The target is an AlpA family transcriptional regulator from Marinobacter halophilus.

Target sequence: MTAQTATAKSRPVVQSDLVTRKVGAEYLGVSETTFWRLAEFDPTFPPKIRLSPRRVAWRLKNLESWLSSREGA

Starting minibinder sequence: SLLDRLDREFDRLLDRVGREHGVRPDEARRLFDEAAREYQAMPDRKLGLRWLYSFIKQLVDDLEYDYGVSFDEERRRFDEIFEEAARQL

Folding the sequences together gives this model.
Amino acid sequence: MTAQTATAKSRPVVQSDLVTRKVGAEYLGVSETTFWRLAEFDPTFPPKIRLSPRRVAWRLKNLESWLSSREGA
Amino acid sequence: SLLDRLDREFDRLLDRVGREHGVRPDEARRLFDEAAREYQAMPDRKLGLRWLYSFIKQLVDDLEYDYGVSFDEERRRFDEIFEEAARQL
């Protein structure tokens, strides 16, 4: 017996696309080491989200907003 | 030197992956080499060391996840190398 539909999502609400360092770097068009330098040193760069002790990610929406803010520099 | 010791340890880690999985991770090798170059270019040696440590930890975490291999012993050796380097700053 397998019940694969028991829990339906009732909340349409949250933009929660999370990306890894690799995917985030691809989105921004930079190398992974450049991405990590931005994450560690640039105070305007979006904060990472620690999903577990050894897993981090970024909200794609926040990377998008950060990139947009750079257009006005 | 720090980078020589890290290079040897990371190379041993990749060799272990190659033996256990039949493919040596080329992308991880390239990323390590790039990070070493970035570190050498950083004028603030203390912040650079912390950055390099954090980046290498992420590489090891990614490899552990991707290949399903525990790298706890390798992490201990990396930690020892970085602690010694930090003491000499």

All structures and binding effects here are predicted rather than measured, and they may be mistaken.

## Variant 1

Asp62→Ser + Glu64→Leu + Tyr65→Glu, all in the binder's helix 3, scores below the starting design, which remains the running best. Asp62 forms salt bridges with target Arg21 and Arg55, whereas serine only grazes target Arg54 and Arg55. Leu64 gives up a salt bridge to target Arg54, and Glu65 lies against target Arg55 as the tyrosine does. Binder Asp66 gains a salt bridge to that same arginine. Removing acids that face a basic patch is a plausible cost, but the substitutions cannot be judged separately.

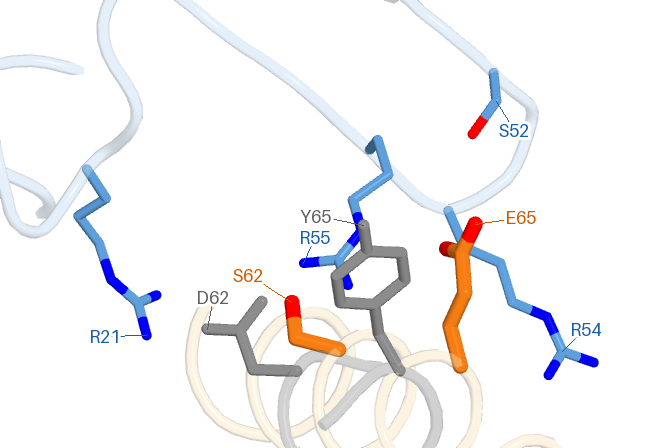
Tyr65→Glu and Asp62→Ser near target Arg21, Arg54 and Arg55, with old side chains in gray, new ones in orange and target residues in blue. In every panel, a dashed line is a polar contact in that particular model; the text follows the consensus of the predictions, so the two can differ.

## Variant 2

Leu59→Arg is computed to be strongly unfavorable and is dropped. This helix 3 leucine makes only marginal contact with target Arg21, and with arginine in its place the binder has no reliable modelled position on the target. Bringing a positive charge close to another may be the cause.

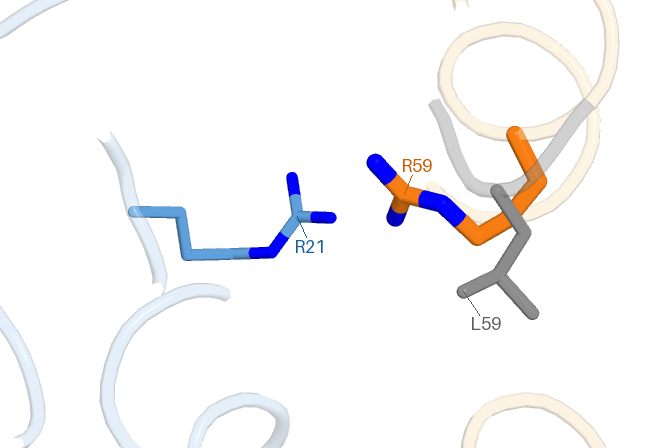
Leu59→Arg, shown with target Arg21.

## Variant 3

Asp61→Glu underperforms badly in silico, so the starting design stays. Asp61, in helix 3, rests against target Arg54, while the glutamate version yields no dependable complex. The charge is unchanged and the side chain is just one methylene longer, so the contact alone does not explain so large a drop.

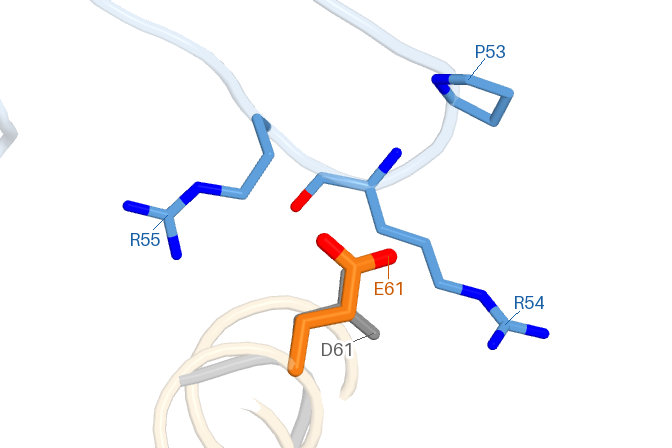
Asp61→Glu beside target Pro53, Arg54 and Arg55, with the variant laid onto the earlier design's pose.

## Variant 4

Asp26→Ser + Trp51→Phe + Ala85→Gln scores above the starting design and becomes the running best. Binder positions 26 and 85, in helices 2 and 4, have no persistent target contact before or after. In helix 3, Trp51 spreads across target Thr33, Trp36, Arg37, Glu40 and Phe41, and of these the smaller phenylalanine retains Trp36, Arg37 and Phe41. Binder Arg50 now meets target Phe41, while binder Glu34 loses its hydrogen bond to target Thr33.

A compact ring may fit this partly aromatic surface more comfortably, although the gain belongs to the substitutions as a group.

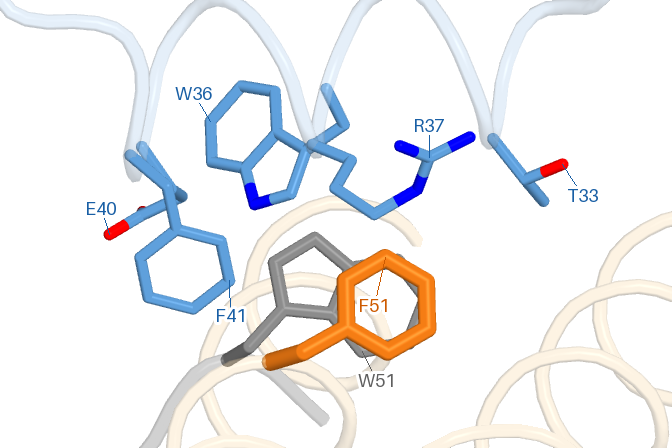
Trp51→Phe among target Thr33, Trp36, Arg37, Glu40 and Phe41.

## Variant 5

With Glu34→Arg + Glu38→Arg + Gln58→Asp, the design scores far below the running best and is discarded. Beforehand, binder Glu34 skims target Ser31 and Thr33, binder Glu38 pairs with target Arg37, and binder Gln58 leans on target Trp36. Afterward, the binder cannot be placed with confidence. The charge reversal at 38 could turn attraction into repulsion, but its effect is not isolated here.

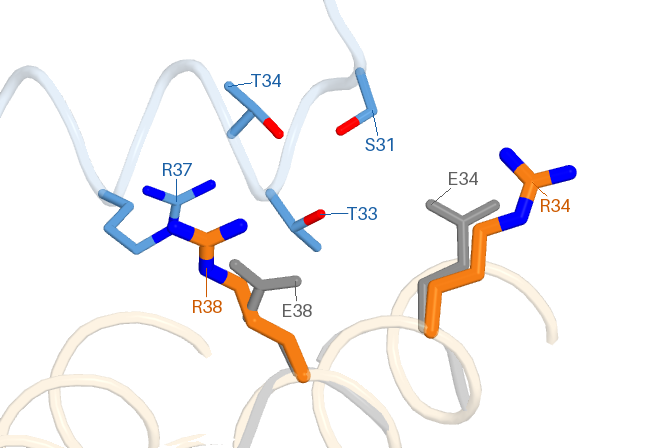
Glu38→Arg and Glu34→Arg near target Ser31, Thr33, Thr34 and Arg37, with the variant superposed on the earlier pose.

## Variant 6

Glu38→Tyr + Ser54→Asn + Gln58→Glu is computed to be highly unfavorable, and none of it is kept. No trustworthy binding arrangement emerges. Tyrosine lacks the charge that pairs with target Arg37, and the other substitutions both alter residues touching target Trp36, to which binder Ser54 also hydrogen-bonds. Disturbing either site could account for the result.

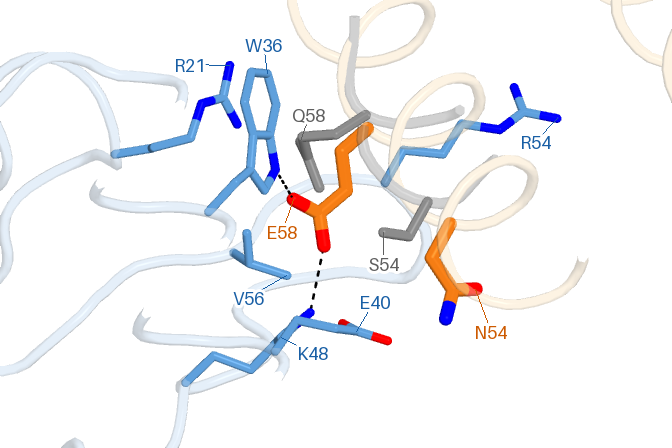
Gln58→Glu and Ser54→Asn, with target residues including Trp36, Glu40 and Arg54.

## Variant 7

Leu47→Asp outperforms the running best in silico and is carried forward. Leucine and aspartate both contact target Phe41 from helix 3, so the visible differences lie elsewhere. Binder Met42, in a loop, now reaches target Phe41, and binder Arg50 hydrogen-bonds to the backbone of target Glu40. An acid is not an obvious partner for a phenyl ring, which suggests an indirect benefit: the short, polar side chain may let its neighbors settle against the target.

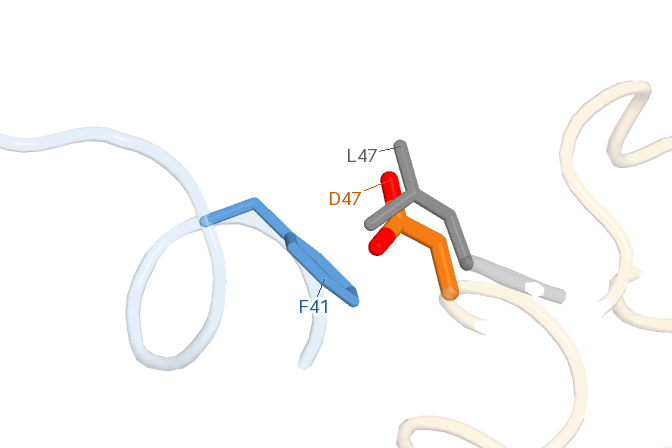
Leu47→Asp next to target Phe41.

## Variant 8

Asp47→Glu scores below the running best, so aspartate stays. The side chain still meets target Phe41, and the contacts offer no explanation for the decline. Since both residues are acidic, length or local geometry appears to matter at this position.

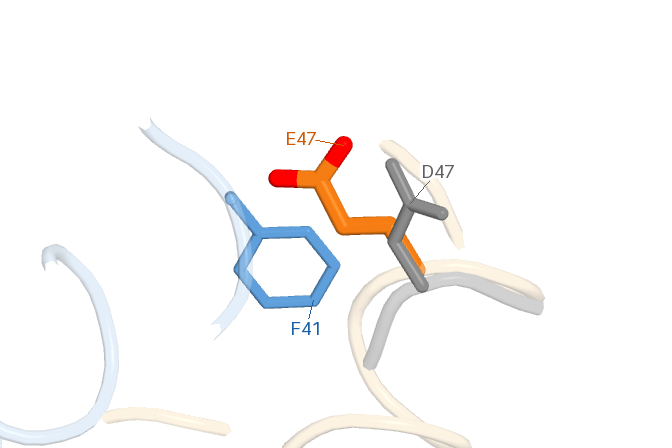
Asp47→Glu next to target Phe41.

## Variant 9

Arg75→Gln is computed to be roughly neutral and is not adopted. Arg75, in the binder's helix 4, lies against target Arg54 despite their shared positive charge, and glutamine makes no lasting target contact. That target arginine gains a backbone hydrogen bond from binder Gln58 and packing from binder Glu64. Relief from repulsion may be offset by the lost contact at 75, or both effects may be small.

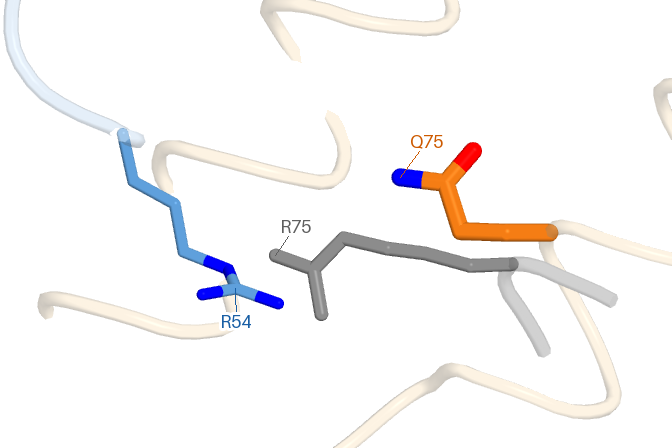
Arg75→Gln, shown with target Arg54.

## Variant 10

Asp61→Ser scores about level with the running best, which is unchanged. Serine sits against target Arg54 as aspartate does, and binder Gln58 adds a hydrogen bond to that arginine's backbone. The negative charge at 61 therefore seems dispensable, even beside a basic residue.

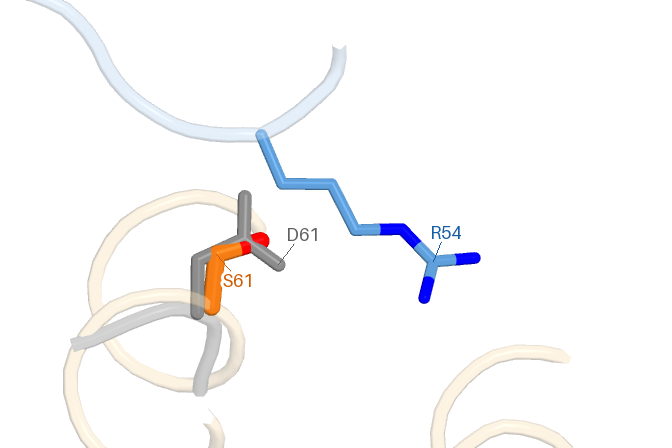
Asp61→Ser beside target Arg54.

## Variant 11

Glu38→Asp is computed to be favorable, giving a new running best. From helix 2, glutamate lies along target Arg37 and forms a salt bridge with it. Aspartate gives up the packing, keeps the salt bridge and adds a hydrogen bond to target Thr33. The shorter side chain probably holds its carboxylate where it can serve both partners.

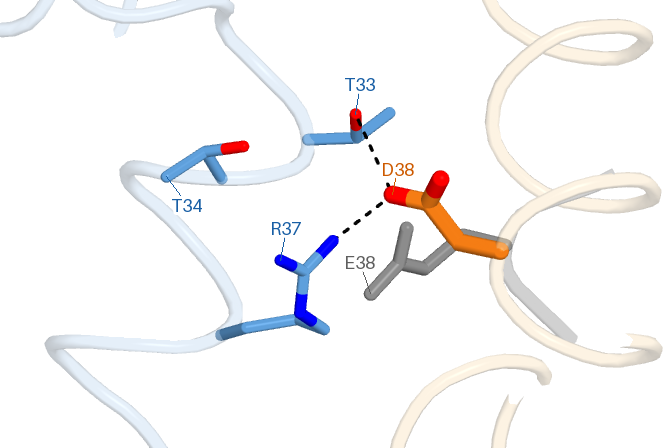
Glu38→Asp with target Thr33, Thr34 and Arg37.

## Variant 12

Glu64→Gln underperforms by a wide margin in silico and is rejected. The helix 3 glutamate forms a salt bridge with target Arg54, while the similarly sized but neutral amide has no stable target contact. Changes extend across the interface: the salt bridges from binder Glu27 to target Lys22 and from binder Asp38 to target Arg37 disappear, and binder Met42 leaves target Phe41. Binder Arg30 pairs with target Glu32 but also approaches the positive target Lys22. The charge at 64 may help hold the whole binder in register.

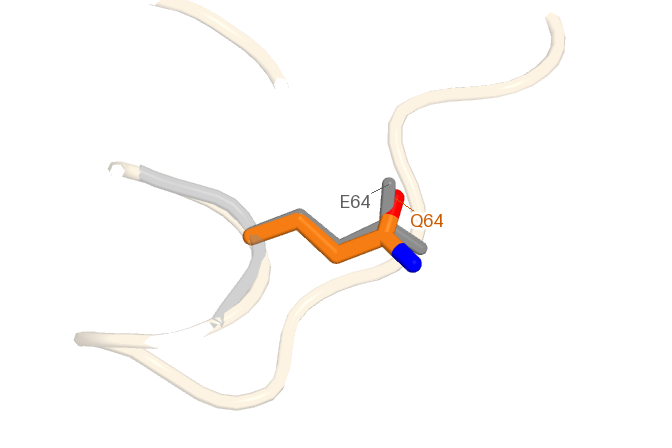
Glu64→Gln with the old binder laid onto the new pose and no target residue close enough to draw.

## Variant 13

Asp61→Tyr makes little difference in silico, and aspartate is retained. The tyrosine also rests on target Arg54. With both serine and tyrosine tolerated here, neither bulk nor charge alone explains the glutamate result in variant 3, which comes from an earlier background.

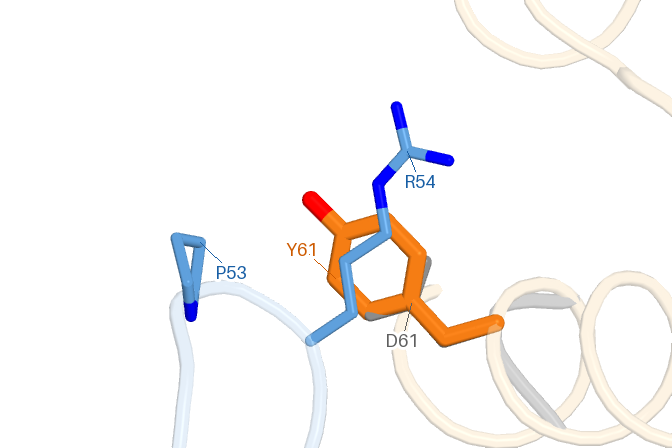
Asp61→Tyr near target Pro53 and Arg54, with the old binder superposed on the new pose.

## Variant 14

Asp15→Arg scores on a par with the running best and is not kept. Neither residue engages the target steadily from helix 1, which probably explains why a charge reversal is tolerated. Binder Phe51 picks up contact with target Thr33, without evident benefit.

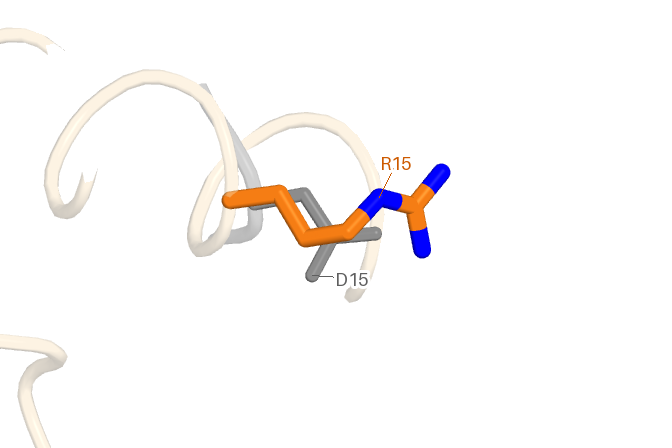
Asp15→Arg, with no target residue near enough to show.

## Variant 15

For Phe71→Leu, the computed outcome is essentially unchanged, and the running best stands. This binder loop position has no sustained target contact with either side chain, so the aromatic ring appears unnecessary for the modelled interface.

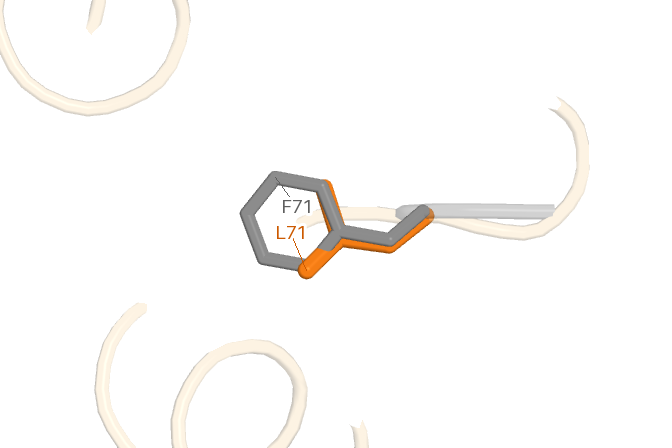
Phe71→Leu, with no target residue in drawing range.

## Variant 16

Glu27→Asn comes out about even in silico and is not carried forward. The helix 2 glutamate forms a salt bridge with target Lys22 but also sits near the negative target Glu32. Asparagine merely brushes the latter. Removing an attraction and a repulsion together may leave little net effect.

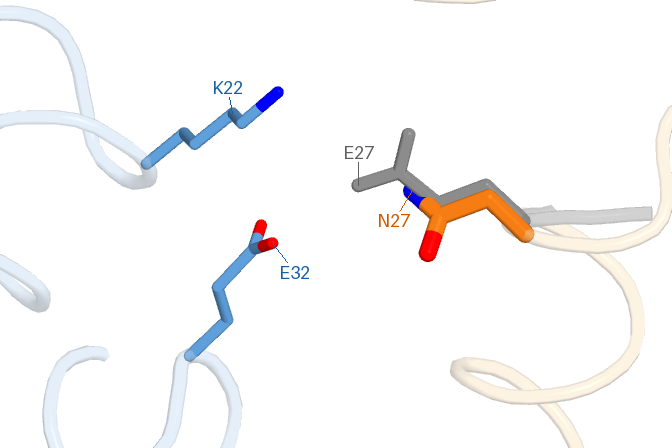
Glu27→Asn with target Lys22 and Glu32.

## Variant 17

Leu31→His scores far below the running best, so leucine stays. Both side chains lie against target Glu32 from helix 2, and the contacts do not account for the drop. A flat, polar ring may fit this spot less well than a branched aliphatic group.

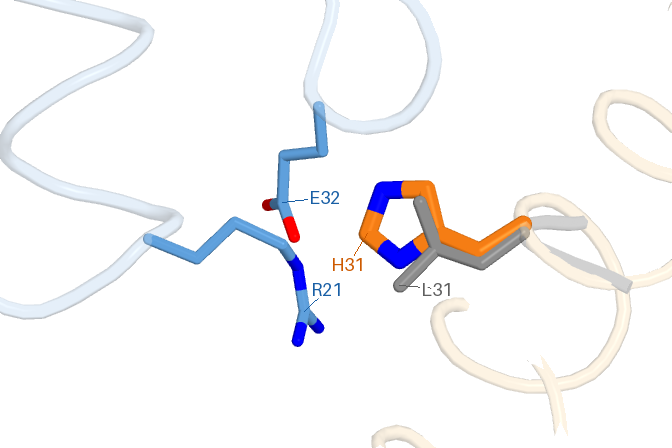
Leu31→His with target Arg21 and Glu32.

## Variant 18

Leu31→Phe is computed to be very unfavorable and is set aside. Where leucine contacts target Glu32, phenylalanine leaves the binder without a convincing placement. Hydrophobicity alone is apparently insufficient. Together with the histidine result, this suggests that the position depends on leucine's size and shape.

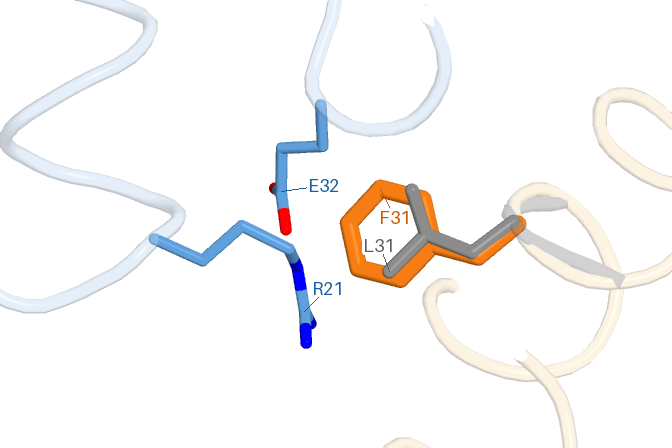
Leu31→Phe near target Arg21 and Glu32, with the variant overlaid on the earlier pose.

## Final design

The overall best is variant 11, which carries Asp26→Ser + Glu38→Asp + Leu47→Asp + Trp51→Phe + Ala85→Gln. It scores far above the starting design, and its interface is predicted with confidence.

Final sequence: SLLDRLDREFDRLLDRVGREHGVRPSEARRLFDEAARDYQAMPDRKDGLRFLYSFIKQLVDDLEYDYGVSFDEERRRFDEIFEEQARQL

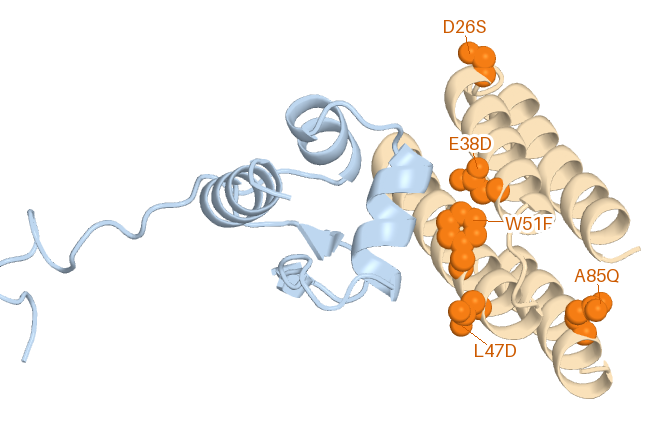
The whole final complex, with the target in pale blue, the binder in pale orange and side chains that differ from the start as orange spheres.

## What this target wants from a binder

The predictions favor an aromatic center flanked by well-placed acids. At the center, binder Phe51, Ser54, Phe55 and Gln58 gather around target Trp36, with the small serine hydrogen-bonding to it and to target Glu40. Binder Met42, Asp47, Arg50 and Phe51 cover target Phe41, and binder Arg50 also pairs with target Glu40. Support for phenylalanine at 51 comes only from a combined substitution.

Around this center, the favored designs meet the target's arginines with carboxylates: binder Asp38 with target Arg37, binder Asp62 with target Arg21 and Arg55, and binder Glu64 with target Arg54. The need for charge is clearest at 64. Length also counts, since aspartate scores above glutamate at both 38 and 47. At binder position 31, leucine is strongly preferred to either ring tried.

The predictions argue against neutralizing binder Glu64, placing arginine at 59 or glutamate at 61, and making combined substitutions that remove the acid at 38 or 62. The substitutions tried at binder positions 15, 27, 71 and 75, like serine or tyrosine at 61, have little effect on predicted binding.